The target is a helix-turn-helix domain-containing protein from Burkholderiaceae: MADLTEFGKEIRKLRIERGEKMLDMSTKVNKSPSFLSAVETGRKPVPMQLVDEIVTVYQLSKALADRLRTLAERSVTEFRITPRRAADQALVAAFARKLDSLDDTQRANILRILGKD

The starting design is a 70-residue minibinder: SPMRFVREVLVDGVPLDIYLQDGKFWPYFSPDSPFYDPDDNNGKIDVPFDTEEELIEFLKMEVEFHKRKQ

The site centres on the target's helical residues Met22, Leu23, Pro33, Ser34 and Ser37, with loop residues 30–32 and Arg43 alongside. The binder meets it with a helix carrying Phe58, Met61, Glu62, Glu64, Phe65 and Arg68, and a loop carrying Asp46, Val47 and Pro48. Nothing here is measured: all structures and binding outcomes are computed. Each mutant is made from, and compared with, the best design so far, called the template. Substituted positions always belong to the binder.

## Mutant 1

Glutamine goes in place of Glu62, which hydrogen-bonds to target Ser34, and glutamate in place of Lys69, which grazes target Asn30. Once these are introduced, the binder is predicted to become far weaker. No reliable complex emerges, so contacts cannot explain the loss.

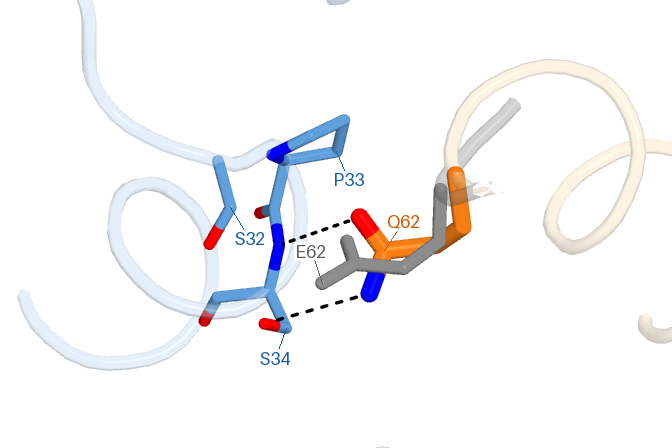
Glutamine (orange) in place of Glu62 (gray), with target Ser32, Pro33 and Ser34 (blue). Throughout, dashed lines are the polar contacts of just the one model drawn; the text goes by what most predictions agree on, which may be fewer bonds.

## Mutant 2

Glutamine in place of Glu62 now accompanies isoleucine in place of Val47, which rests against target Ser34 and Ser37. Carrying both, the binder is expected to bind worse than the template. Gln62 keeps the hydrogen bonds but not the packing, and Ile47 loses target Ser37, suggesting a looser fit.

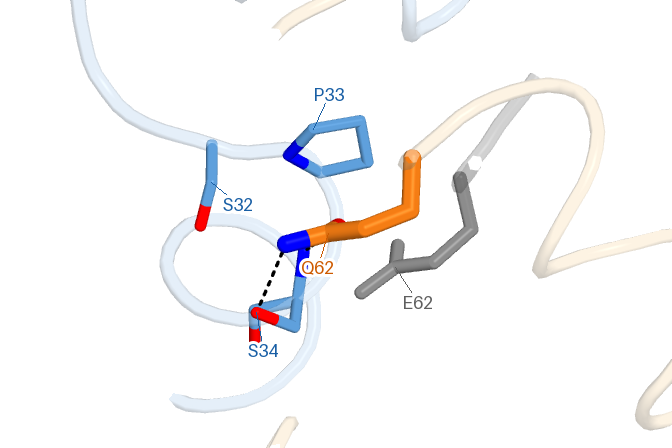
Glutamine in place of Glu62, beside target Ser32, Pro33 and Ser34.

## Mutant 3

Lysine replaces Glu54, which lacks steady contact, and methionine replaces Phe58, which covers target Pro33, Ser34 and Ser37. This mutant is modelled to bind worse. Despite new contacts, including Lys54 with target Met1, Met58 misses target Ser37 and binder Met61 leaves target Met22 and Leu23. The aromatic ring may help seat the helix.

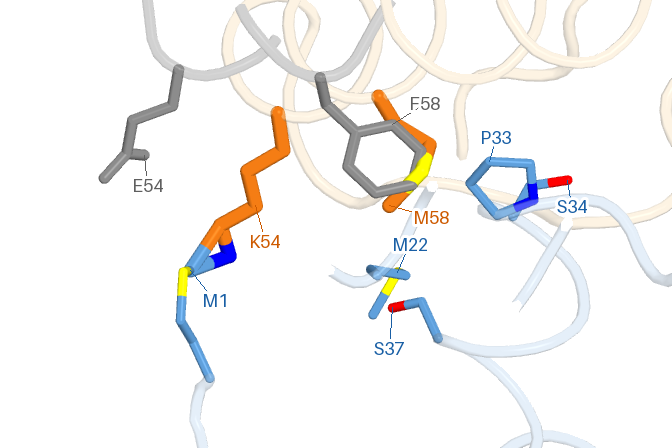
Methionine in place of Phe58 and lysine in place of Glu54, with target Met1, Pro33 and Ser37.

## Mutant 4

Phenylalanine replaces Glu62, the partner of target Ser34, and asparagine replaces Lys69, near target Asn30. For this binder, the pair greatly hinders predicted binding. Its placement becomes uncertain, plausibly because a phenyl ring cannot reproduce glutamate's hydrogen bonds.

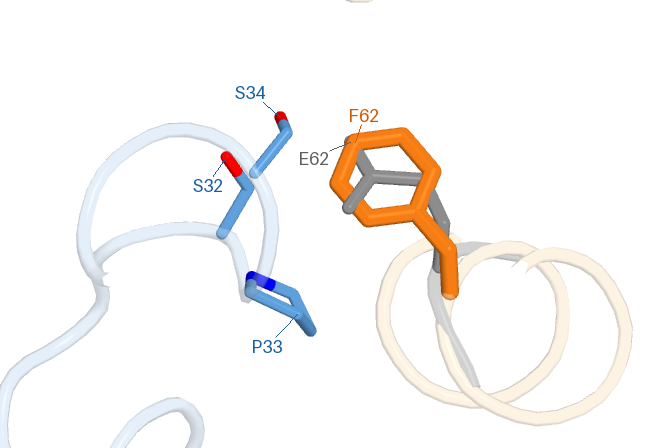
Phenylalanine in place of Glu62, overlaid on the template's pose beside target Ser34.

## Mutant 5

Leucine replaces both Met61, which contacts target Met22, Leu23 and Pro33, and Phe65, which spans target Ser26 and residues 30–33. With these applied, predicted binding is sharply reduced. No dependable pose results; leucine may lack the reach of either original side chain.

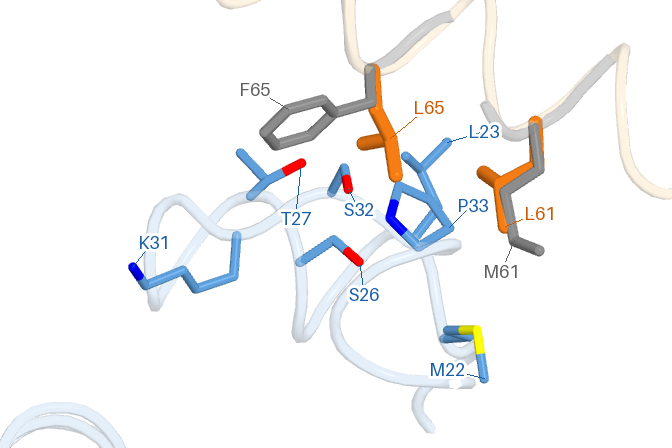
Leucines in place of Met61 and Phe65, overlaid on the template's pose near target Leu23, Ser26 and Pro33.

## Mutant 6

Tyrosine replaces Ile45, which brushes target Ser34, and lysine replaces Arg68, which lies against target Leu23 and hydrogen-bonds to target Thr27. Once both are introduced, computed binding becomes much weaker. Tyr45 settles against target Ser34, but Lys68 hardly reaches either former partner, perhaps because it is shorter than arginine.

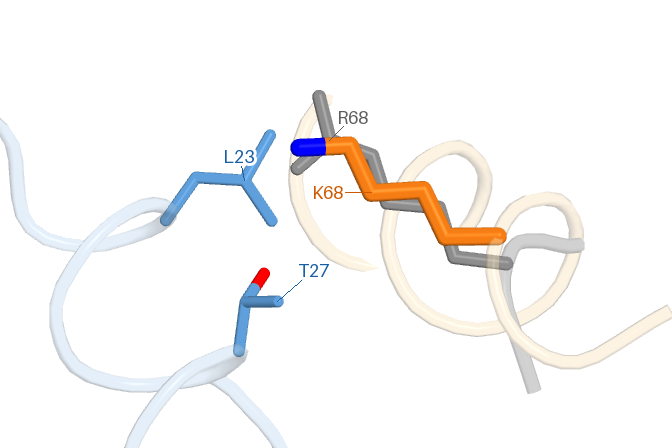
Lysine in place of Arg68, with target Leu23 and Thr27.

## Mutant 7

Glutamine goes in place of Ile45, near target Ser34, and tryptophan in place of Met61, on the target's Met22–Leu23 patch. Carrying these, the binder is predicted to bind far worse. The complex is poorly defined, possibly because a rigid indole cannot fit where flexible methionine does.

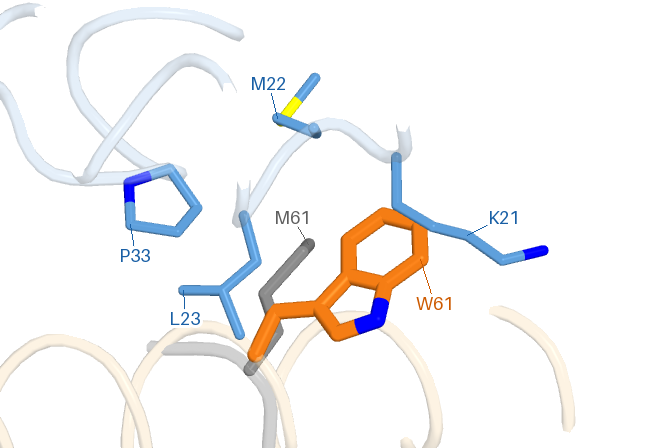
Tryptophan in place of Met61, with target Met22, Leu23 and Pro33.

## Mutant 8

Tryptophan replaces Phe65, which lies across target Ser26 and residues 30–33, and tyrosine replaces His66, which skims target Ser32. This mutant is predicted to bind better and becomes the template. Trp65 keeps the old contacts, reaches target Leu23 and hydrogen-bonds to the backbone of target Ser26, while Tyr66 makes no lasting contact. The larger ring and its NH donor probably explain the gain, although neither substitution is tested alone.

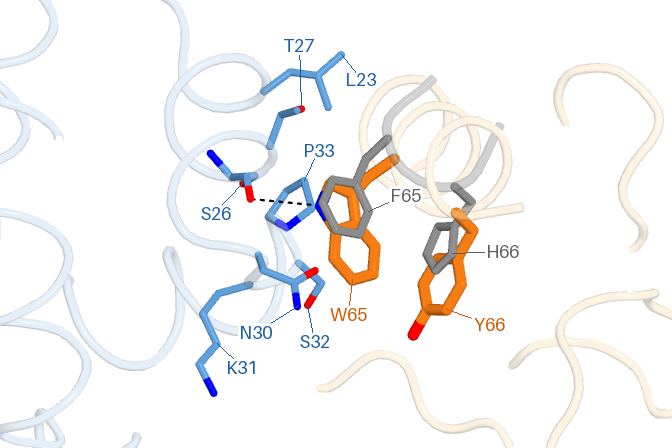
Tryptophan in place of Phe65 and tyrosine in place of His66, with target Leu23, Ser26 and residues 30–33.

## Mutant 9

Glutamine replaces Glu54, which grazes target Met1, and arginine replaces Glu62, hydrogen-bonded to target Ser34. For this binder, the pair severely hinders modelled binding. No trustworthy arrangement appears, perhaps because arginine's side chain cannot accept a hydrogen bond from the target backbone.

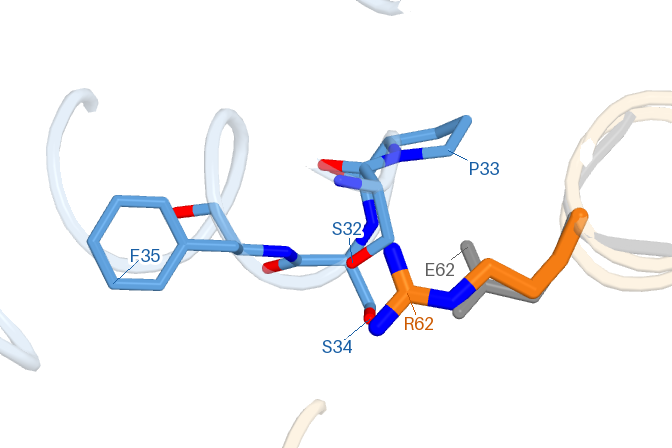
Arginine in place of Glu62, overlaid on the template's pose near target residues 32–35.

## Mutant 10

Methionine replaces Ile45, at the edge of target Ser34, and arginine replaces Lys69, which in this template hydrogen-bonds to target Asn30. With these applied, binding is expected to be roughly maintained, and the template stays. Arg69 preserves the charge and the bond; Met45's closer packing against target Ser34 apparently adds little.

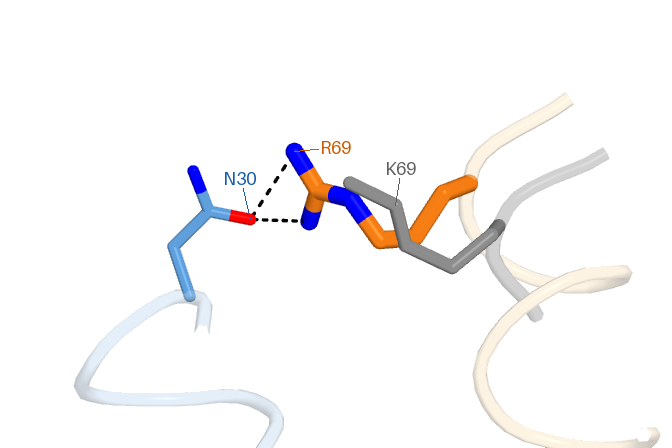
Arginine in place of Lys69, with target Asn30.

## Mutant 11

Glutamate goes in place of Met3 and lysine in place of Phe49, both loop residues without steady target contact. Once these are introduced, the design becomes a tighter predicted binder and is carried forward. Glu3 just reaches target Arg84, and Lys49 stays unengaged. Elsewhere, binder Asp46 gains a salt bridge with target Arg43, and binder Phe58 meets target Met22. The benefit may be indirect, since the new residues' own contacts hardly explain it.

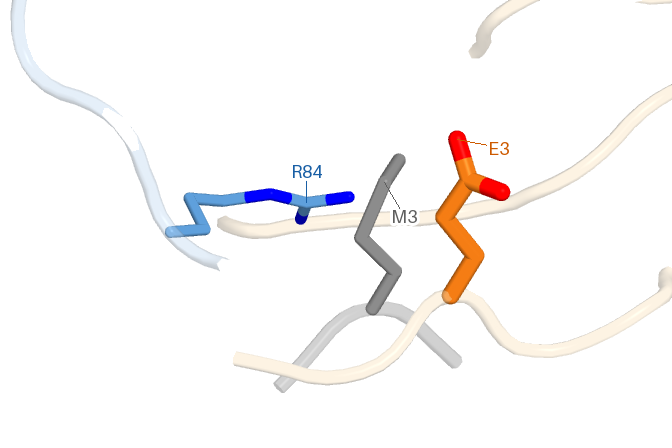
Glutamate in place of Met3, with target Arg84.

## Mutant 12

Proline replaces Asp37, a loop residue outside the interface, and glutamate replaces Phe58, which covers target Met22, Pro33, Ser34 and Ser37. Carrying both, the binder is expected to bind far worse than the template. It cannot be placed reliably; burying a charge against methionine and proline is probably costly, and Pro37 may strain the binder's loop.

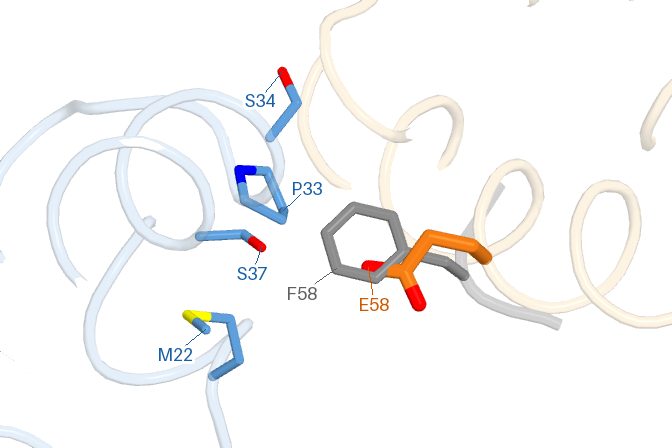
Glutamate in place of Phe58, with target Met22, Pro33, Ser34 and Ser37.

## Mutant 13

Proline replaces Glu3, which brushes target Arg84, and serine replaces the noncontacting Asp37. This mutant is computed to bind worse. Neither new residue engages the target. Removing negative charge may weaken long-range attraction, but the contacts offer little explanation.

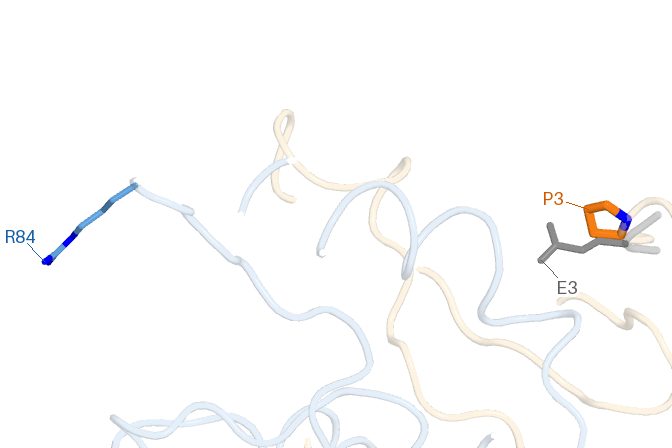
Proline in place of Glu3, with target Arg84.

## Mutant 14

Tryptophan replaces Asp40, which has no steady target partner, and isoleucine replaces Arg68, which leans on target Leu23. For this binder, the pair hinders predicted binding. Trp40 only grazes target Lys116, and Ile68 only target Thr27, which seemingly fails to repay the lost packing.

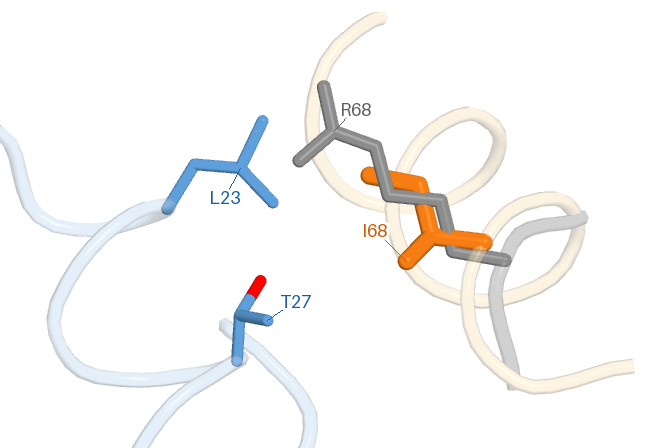
Isoleucine in place of Arg68, with target Leu23 and Thr27.

## Mutant 15

Leucine replaces Ile45, which skims target Ser34, and histidine replaces Val47, which sits against that serine. With these applied, modelled binding is greatly reduced. No convincing pose remains, and histidine may be too bulky or polar for this spot.

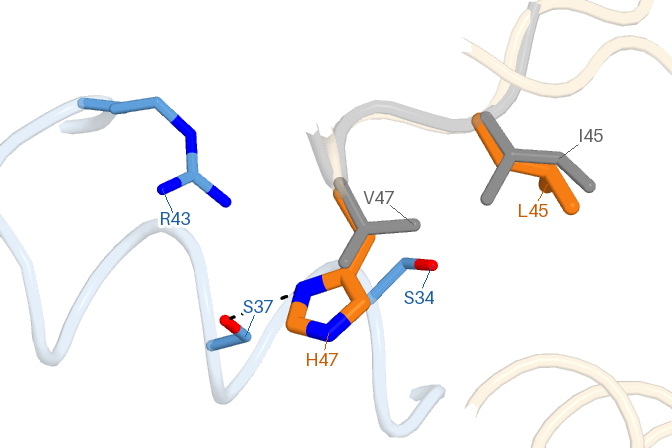
Histidine in place of Val47 and leucine in place of Ile45, with target Ser34, Ser37 and Arg43.

## Mutant 16

Alanine goes in place of Val47 and arginine in place of Glu62, both of which contact target Ser34. Once these are introduced, the binder is predicted to become far weaker. Its position is unresolved, plausibly because packing and hydrogen bonding around that serine suffer together.

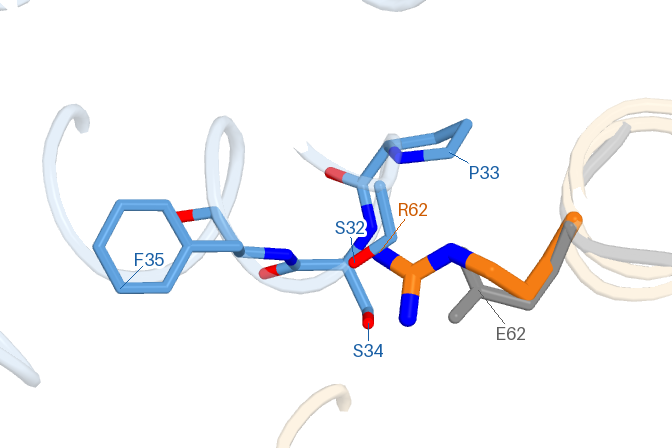
Arginine in place of Glu62, overlaid on the template's pose beside target Pro33, Ser34 and Phe35.

## Mutant 17

Tryptophan replaces Arg68, which contacts target Leu23, and asparagine replaces Lys69, now only lightly touching target Asn30. Carrying these, the binder is expected to bind worse. Trp68 finds no stable contact and Asn69 merely brushes target Thr27 and Asn30, so lost packing is again a likely cause.

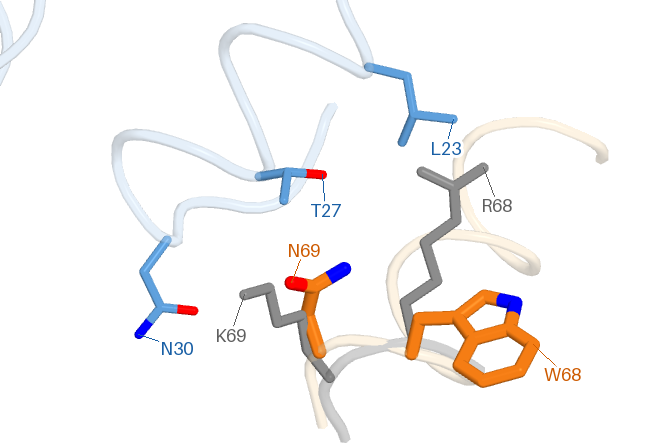
Tryptophan in place of Arg68 and asparagine in place of Lys69, with target Leu23, Thr27 and Asn30.

## Final design

The best design is mutant 11, which carries Glu3, Lys49, Trp65 and Tyr66 and is predicted to bind far better than the start: SPERFVREVLVDGVPLDIYLQDGKFWPYFSPDSPFYDPDDNNGKIDVPKDTEEELIEFLKMEVEWYKRKQ

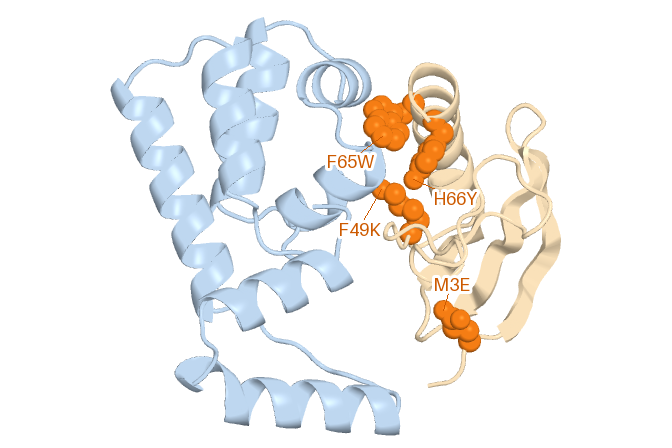
The final complex, with the target pale blue, the binder pale orange and side chains that differ from the start as orange spheres.

Because substitutions come in pairs, preferences at single positions are inferred. The predictions favor a binder helix that covers target Met22, Leu23 and Pro33 with an aromatic ring at 58, flexible methionine at 61 and tryptophan at 65, which also bonds to the backbone of target Ser26. They favor glutamate at 62 to accept hydrogen bonds from target Ser34, and long side chains, Glu64 and Arg68, against target Leu23. In the binder's loop, compact Val47 fits target Ser34, Pro48 rests on target Arg43, and acidic Asp46 pairs with target Arg43 and Lys44.

Every mutant that alters Val47, Phe58, Met61, Glu62 or Arg68 is predicted to lose affinity, as is every one that removes the positive charge at 69. The predictions argue most strongly against charge at 58, leucine or tryptophan at 61, an aromatic or basic residue at 62, and a smaller aliphatic side chain at 65.